# Nanobody substitutions against a SnoaL-like protein

The target is a SnoaL-like domain-containing protein from Actinomycetes.

Target sequence: MTAPEIIVERQLAAYNSHDLDAFAATYAPDVCINRRSGDRLLGRDAVRQAYADMFAKGRCRAEIVGRLTEGDWVVDHEIAHGVTDDPLRVLVAYRVRDGLIDHVDFLG

Starting nanobody sequence: QLQLVESGGGLVQAGGSMRLSCAASGSSDLNNMGWHRQAPGKQRELVAAIIGAVTTYDDSVKGRFTISRDNTKNTVYLQMNSLKVEDTAVYYCAREVGMSGVLIYWGQGTQVTVSS

This is the structural model for those sequences.
Amino acid sequence: MTAPEIIVERQLAAYNSHDLDAFAATYAPDVCINRRSGDRLLGRDAVRQAYADMFAKGRCRAEIVGRLTEGDWVVDHEIAHGVTDDPLRVLVAYRVRDGLIDHVDFLG
Amino acid sequence: QLQLVESGGGLVQAGGSMRLSCAASGSSDLNNMGWHRQAPGKQRELVAAIIGAVTTYDDSVKGRFTISRDNTKNTVYLQMNSLKVEDTAVYYCAREVGMSGVLIYWGQGTQVTVSS
Repeated sequence: MTAPEIIVERQLAAYNSHDLDAFAATYAPDVCINRRSGDRLLGRDAVRQAYADMFAKGRCRAEIVGRLTEGDWVVDHEIAHGVTDDPLRVLVAYRVRDGLIDHVDFLG
Repeated sequence: QLQLVESGGGLVQAGGSMRLSCAASGSSDLNNMGWHRQAPGKQRELVAAIIGAVTTYDDSVKGRFTISRDNTKNTVYLQMNSLKVEDTAVYYCAREVGMSGVLIYWGQGTQVTVSS
């Protein structure tokens, strides 16, 4: 498992345990998250605030069905559960720099 | 079934104000809501969004527009101040499912026309 994969796995474990503090800690202070709809979450504090309610409900769960890695990048084919009645399929790219996720693109 | 119904659009003079409303039925969750707009001949573009407790804005509207929600009325608002002719568009309410933006439910849209 590459060093970027270790960080992404930690982020996924925190997501699946609904541990907001552990989740936010995997992101760089200046992380940029680009959502497929065109909006952006900028900064670790924004990530914490955006995910807080979803984690409090305690229903979200991510399952990884495929993974690609190159250099600082991890790209996951994810099945998102507990967000709607039917699972959602998502392609997400993570960049890890200095041991933290500093960029996320939700692709499709 | 989720339905999104926009209201509050119309004709307004440049420099004026207008508030759009989006009433959501069939769901009580307003955590991932947004306003988009489409001007004639252009692509639909993000205007403002609520993502959990975070609000975000396109740079062209920052400081002039405010997105808000009232969970007791199951309604999302867009307060538009200091309107410009460039703000003329059809405004759409959107509900985004999850944090990825992969699944979006759209309203029918409401016309906003800003005259000089």

The target's site includes a polar stretch from Arg35 to Arg40, neighbouring Leu41, a helical face from Ala46 to Lys57, and loop and strand residues around Val83, Leu88 and Phe106.

All structures here are computed rather than measured, so read every binding effect as a prediction. Numbering is sequential along each chain, not an antibody scheme, and residues are the binder's unless marked as the target's.

## Design 1: serine in place of Glu96, glycine in place of Leu103

In CDR3, Glu96 salt-bridges target Arg35 and hydrogen-bonds to target Ser37, while Leu103 rests against target Leu88. Where does this variant land relative to the start?

Prediction: Far below it. No reliable binding arrangement emerges, and neither substitution can be blamed alone.

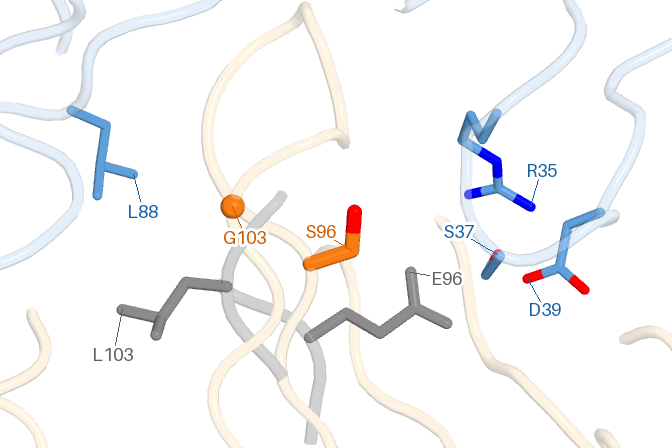
Ser96 and Gly103 near target Arg35, Ser37 and Leu88, with old side chains gray, new ones orange and target residues blue. Each close-up shows one of several predicted models, with close polar atoms joined by dashes; only those that persist from model to model count as bonds in the text.

## Design 2: tyrosine in place of Ile51

Ile51 in CDR2 lies against target Arg35, Asp39 and Leu41. Does tyrosine improve recognition?

Prediction: No, recognition worsens sharply. The binder cannot be placed with confidence, perhaps because the ring is too bulky.

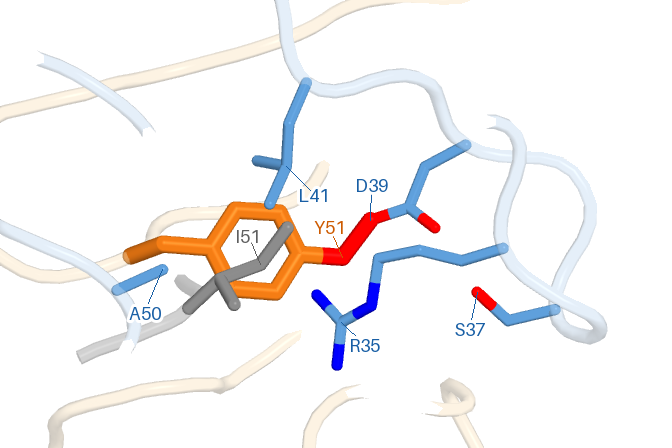
Tyr51 with target Arg35, Asp39 and Leu41.

## Design 3: alanine in place of Val97

Val97 in CDR3 touches target Val83, Thr84 and Leu88. Would alanine make the complex more or less stable?

Prediction: More stable, and Ala97 is carried forward. It touches only target Leu88, while Thr56 gains a hydrogen bond to target Asp39 and Glu96 loses one to target Ser37. A smaller side chain may let the binder settle differently.

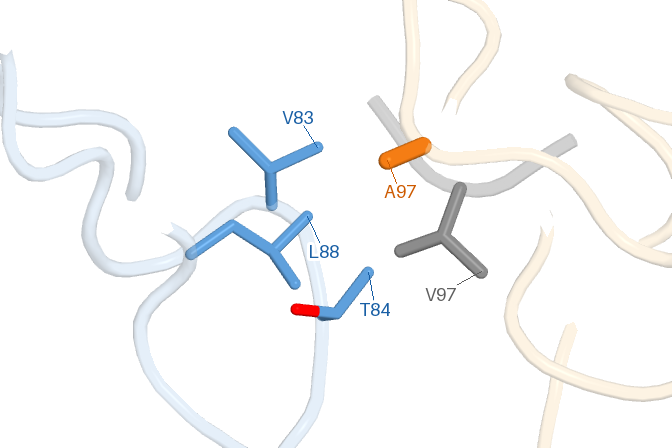
Ala97 with target Val83, Thr84 and Leu88.

## Design 4: glycine in place of Ala53, phenylalanine in place of Met99

Ala53 in CDR2 shares a backbone hydrogen bond with target Gln49. Met99 in CDR3 nestles among target Ile33, Arg35, Leu41, Tyr51 and Phe106. Any binding penalty?

Prediction: Yes, a penalty. Gly53 keeps the bond, but Phe99 contacts only target Ala50 and Tyr51. A rigid ring may fit less well, though its effect is not isolated.

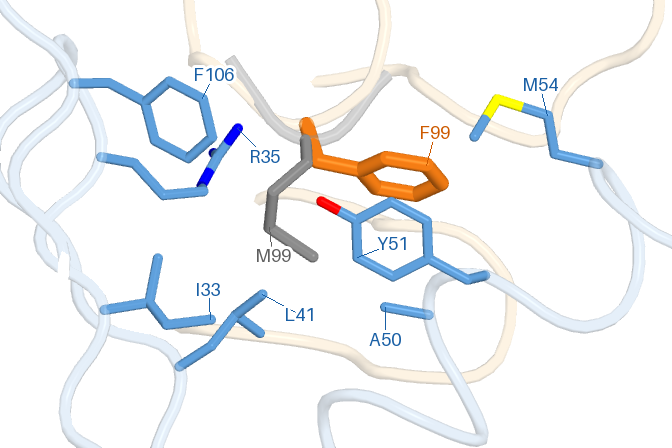
Phe99 with target Ala50, Tyr51 and Phe106.

## Design 5: tyrosine in place of Glu96

Glu96 pairs its negative charge with target Arg35. Is tyrosine a gain, loss or wash?

Prediction: A large loss, with no dependable model of the complex. Both replacements of Glu96 remove the charge, suggesting that the salt bridge matters.

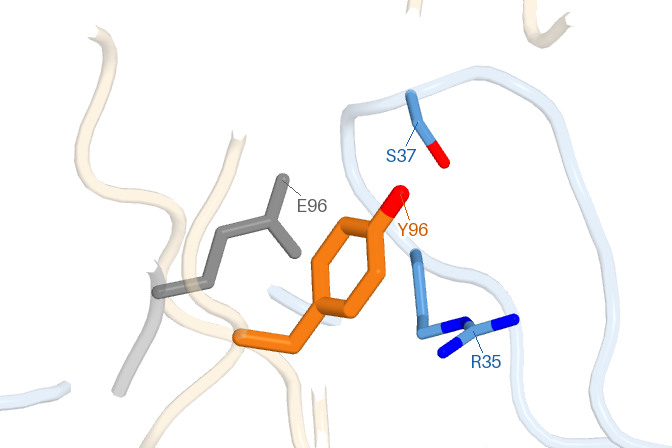
Tyr96 with target Arg35 and Ser37.

## Design 6: arginine in place of Thr56, lysine in place of Met99

Thr56 in CDR2 hydrogen-bonds to target Asp39, and Met99 occupies a largely nonpolar pocket. Is this variant a downgrade?

Prediction: Yes, a downgrade. Arg56 bonds instead to the backbone of target Arg40, and Lys99 salt-bridges target Glu78. That pairing may not repay the cost of burying a charge.

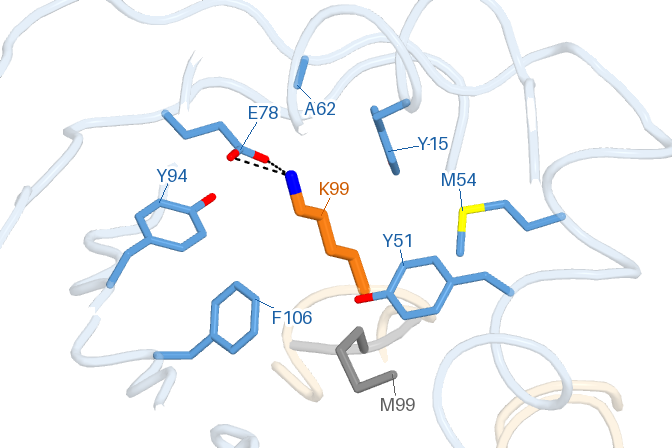
Lys99 with target Tyr15, Tyr51 and Glu78.

## Design 7: tyrosine in place of Asp29, tryptophan in place of Gly98

Asp29 in CDR1 salt-bridges target Lys57, and the backbone of Gly98 in CDR3 bonds to target Arg35. Where does this variant land?

Prediction: Far below the running best. Tyr29 merely leans on target Lys57, while Trp98 reaches target Tyr15, Tyr51 and Met54. The lost charge, the added bulk or both could be responsible.

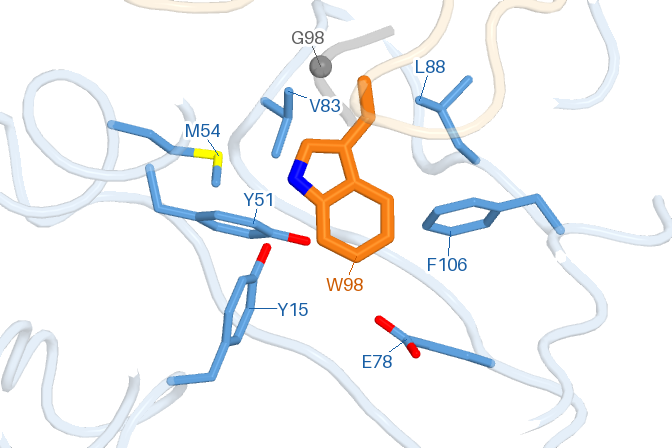
Trp98 with target Tyr15, Tyr51 and Met54.

## Design 8: lysine in place of Thr56, tryptophan in place of Met99

Thr56 engages target Asp39, and Met99 lies against target Tyr51 and Phe106. Does this pair improve recognition?

Prediction: No, it worsens greatly. Lys56 shifts to target Arg40 and Leu41, and Trp99 hydrogen-bonds to target Tyr51. Pocket crowding or losing target Asp39 may outweigh these additions.

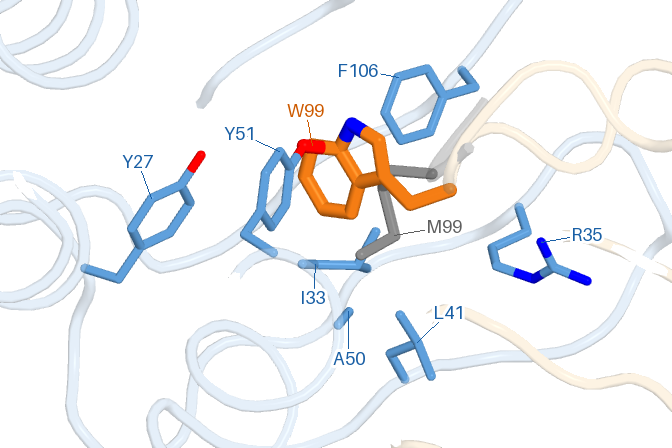
Trp99 with target Ile33, Tyr51 and Phe106.

## Design 9: arginine in place of Val102

Val102 in CDR3 rests against target Arg36. Would arginine make the complex more or less stable?

Prediction: Much more stable, and Arg102 joins Ala97 in the running best. It hydrogen-bonds to the backbone of target Arg89, while Ile104 gains contact with target Leu88. Reaching that backbone plausibly outweighs repulsion from nearby target Arg36.

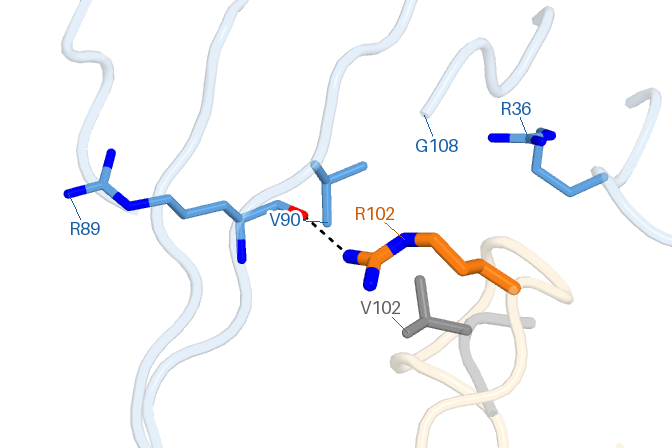
Arg102 with target Arg36 and Arg89.

## Design 10: valine in place of Ala97

Ala97 touches target Leu88. Any binding penalty from restoring valine?

Prediction: Yes, a penalty. Val97 adds contact with target Thr84, but Met99 loses target Phe106 and Ile104 loses target Leu88. The branched side chain may displace its loop.

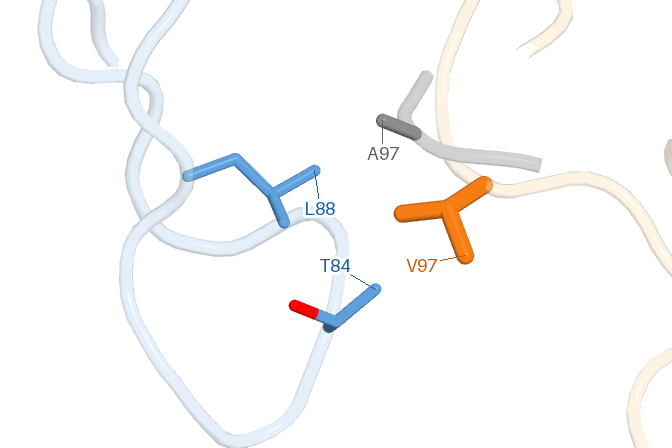
Val97 with target Thr84 and Leu88.

## Design 11: threonine in place of Ala53, arginine in place of Thr56

Ala53 and Thr56 hydrogen-bond to target Gln49 and Asp39, respectively. Gain, loss or wash?

Prediction: A large loss. Thr53 bonds to the backbone of target Gln49, and Arg56 to that of target Arg40. Every Thr56 replacement gives up target Asp39, a possible cause, though none is tested alone.

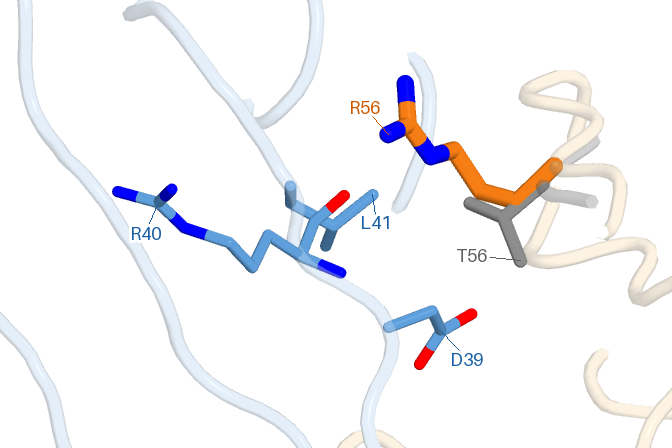
Arg56 with target Asp39 and Arg40.

## Design 12: asparagine in place of Arg95

Arg95 in CDR3 hydrogen-bonds to the backbone of target Val83. Is asparagine a downgrade?

Prediction: No, essentially a lateral move, and Arg95 stays. Asn95 makes no lasting target contact, so that bond appears dispensable.

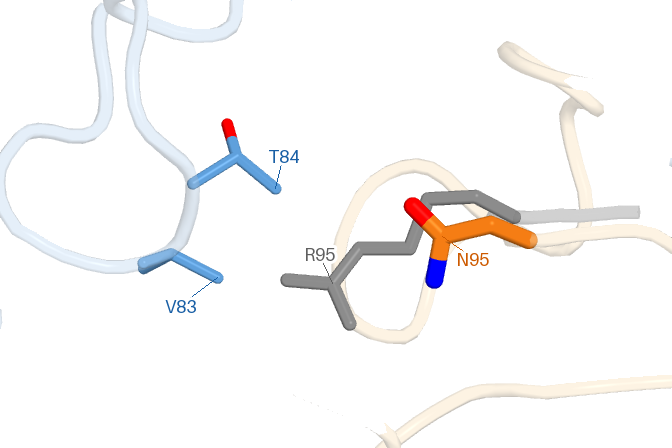
Asn95 with target Val83 and Thr84.

## Design 13: isoleucine in place of Val54

Val54 in CDR2 sits among target Leu41, Ala46, Gln49 and Ala50. Where does the isoleucine variant land?

Prediction: Below the running best. Ile54 keeps those neighbours except target Ala50, suggesting that the longer branch seats less snugly.

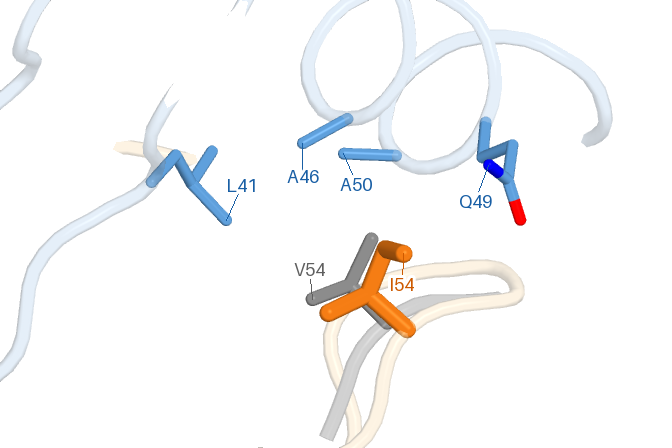
Ile54 with target Leu41, Ala46, Gln49 and Ala50.

## Design 14: glycine in place of Ala53, isoleucine in place of Leu103

Ala53 contacts target Gln49, while Leu103 now has no consistent partner. Does this pair improve recognition?

Prediction: No, recognition is about the same, and neither is kept. Gly53 preserves the backbone bond, and Ile103 grazes target Ser37. Alanine's methyl group seems to add little.

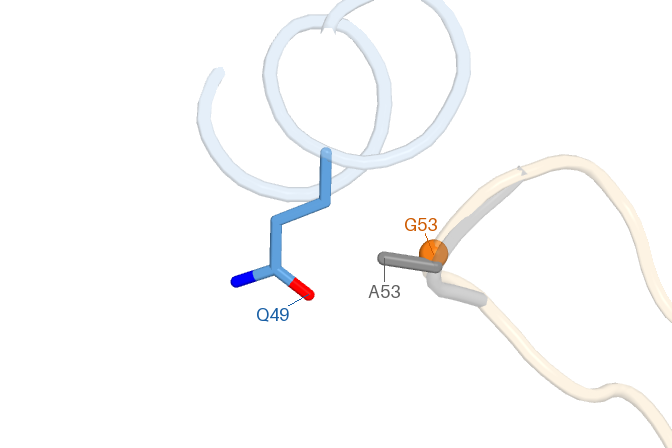
Gly53 with target Gln49.

## Design 15: valine in place of Asn32, isoleucine in place of Leu103

Asn32 in CDR1 only brushes target Val83, and Leu103 lacks a regular contact. Would the complex be more or less stable?

Prediction: More stable, and both are carried forward. Val32 grazes target Arg35 and Ile103 has no lasting partner, so the contacts do not explain the gain.

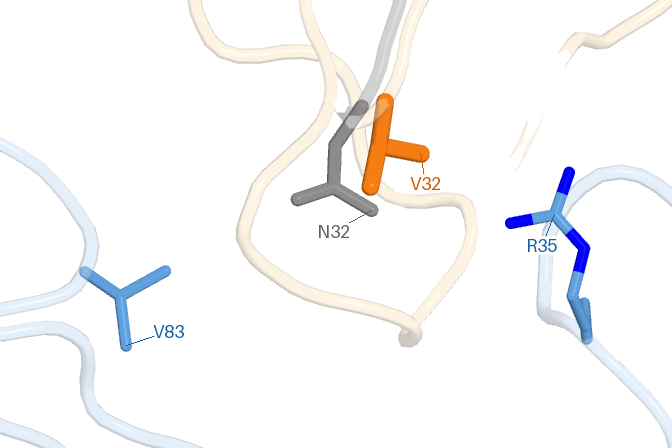
Val32 with target Arg35 and Val83.

## Design 16: threonine in place of Ile51, leucine in place of Arg95

Ile51 lies against target Arg35 and Leu41, while Arg95 skims target Val83 and Thr84. Any binding penalty?

Prediction: Yes, a heavy one. Thr51 hydrogen-bonds to target Arg35, Leu95 disengages, and Met99 loses target Phe106. Since position 95 tolerates asparagine, losing isoleucine's nonpolar bulk is the likelier, though unproven, cause.

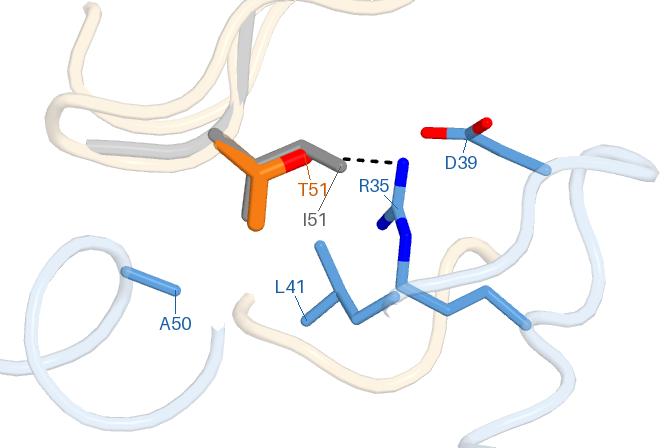
Thr51 with target Arg35 and Leu41.

## Design 17: valine in place of Gly52

Gly52 in CDR2 lightly touches target Gln49 and Ala50. Gain, loss or wash?

Prediction: A large loss. Val52 meets target Ala50 and Asp53, but Ala53 loses its backbone bond to target Gln49. The side chain probably props the loop away from the helix.

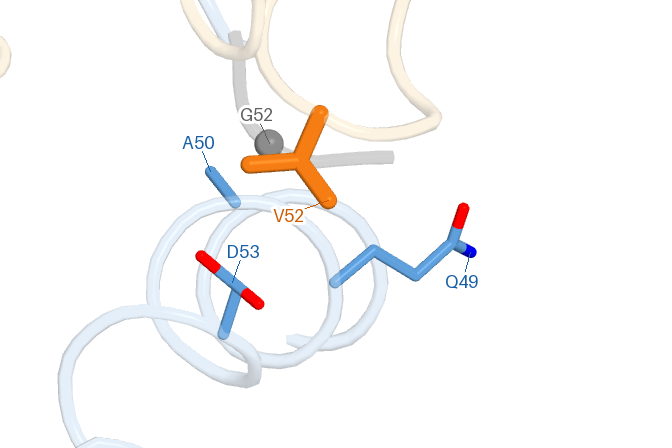
Val52 with target Gln49, Ala50 and Asp53.

## Design 18: tryptophan in place of Met99

Met99 contacts target Ala50, Tyr51 and Phe106, and its backbone bonds to target Arg35. Is tryptophan alone a downgrade?

Prediction: Yes, a severe one. Trp99 keeps these contacts, adds target Ile33, Leu41 and Val47, and hydrogen-bonds to target Tyr51. The contacts do not explain the drop, though the large ring may impose strain.

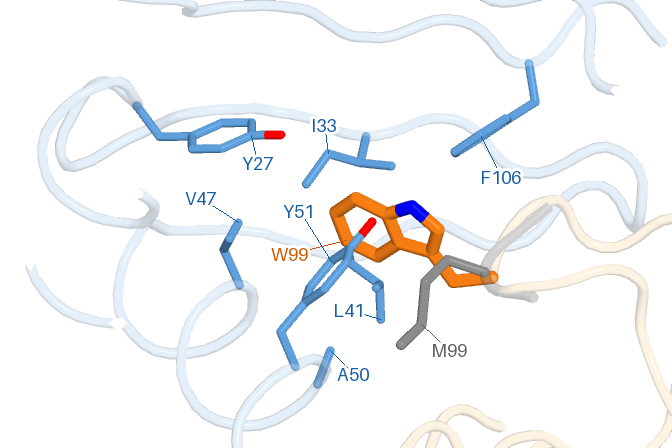
Trp99 with target Val47, Tyr51 and Phe106.

## Design 19: alanine in place of Gly52

Gly52, with no side chain, skirts target Gln49 and Ala50. Where does the alanine variant land?

Prediction: Far below the running best. Ala52 touches target Ala50, and Ala53 again loses its bond to target Gln49. Even a methyl group may be too much, or the turn may need glycine's backbone freedom.

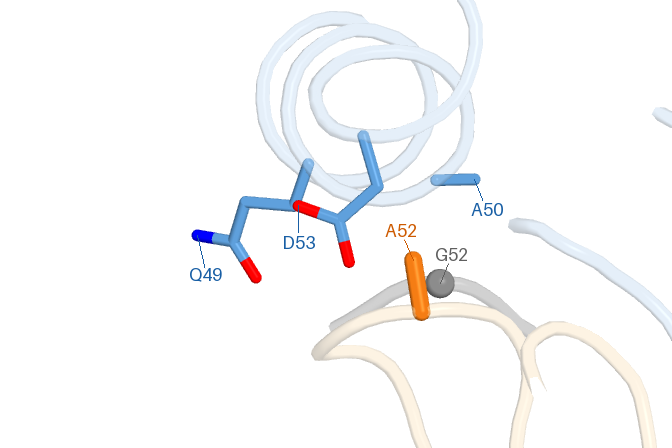
Ala52 with target Gln49, Ala50 and Asp53.

## What this target wants

Design 15 is the overall best, predicted to bind far better than the start. It carries Val32, Ala97, Arg102 and Ile103.

Final sequence: QLQLVESGGGLVQAGGSMRLSCAASGSSDLNVMGWHRQAPGKQRELVAAIIGAVTTYDDSVKGRFTISRDNTKNTVYLQMNSLKVEDTAVYYCAREAGMSGRIIYWGQGTQVTVSS

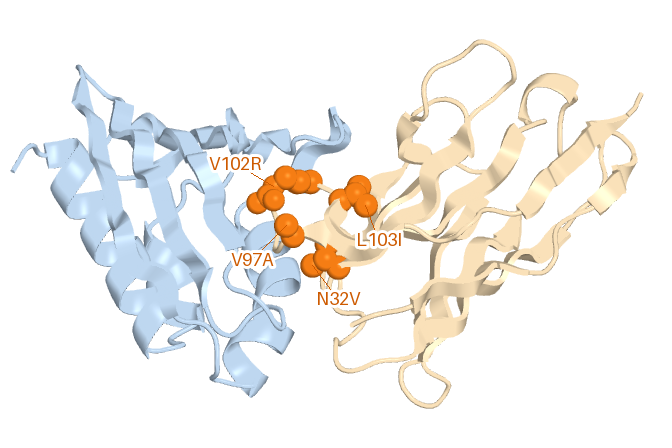
The final complex, with the target pale blue, the binder pale orange and substituted side chains as orange spheres.

In CDR3, the predictions favor acidic Glu96 opposite target Arg35, small Ala97 beside target Leu88, flexible, nonpolar Met99 against target Tyr51 and Phe106, and long Arg102 reaching the backbone of target Arg89. Ser100 adds a backbone bond to target Arg36.

In CDR2, they favor nonpolar Ile51 and Val54 around target Leu41, glycine at 52, a small residue at 53 bonding to target Gln49, and probably short, polar Thr56 at target Asp39. In CDR1, Asp29 retains its salt bridge to target Lys57.

They disfavor removing the charge at 96, enlarging 52, 54 or 97, and placing aromatic rings at 51 or 99. Extra contacts alone do not ensure stronger predicted binding.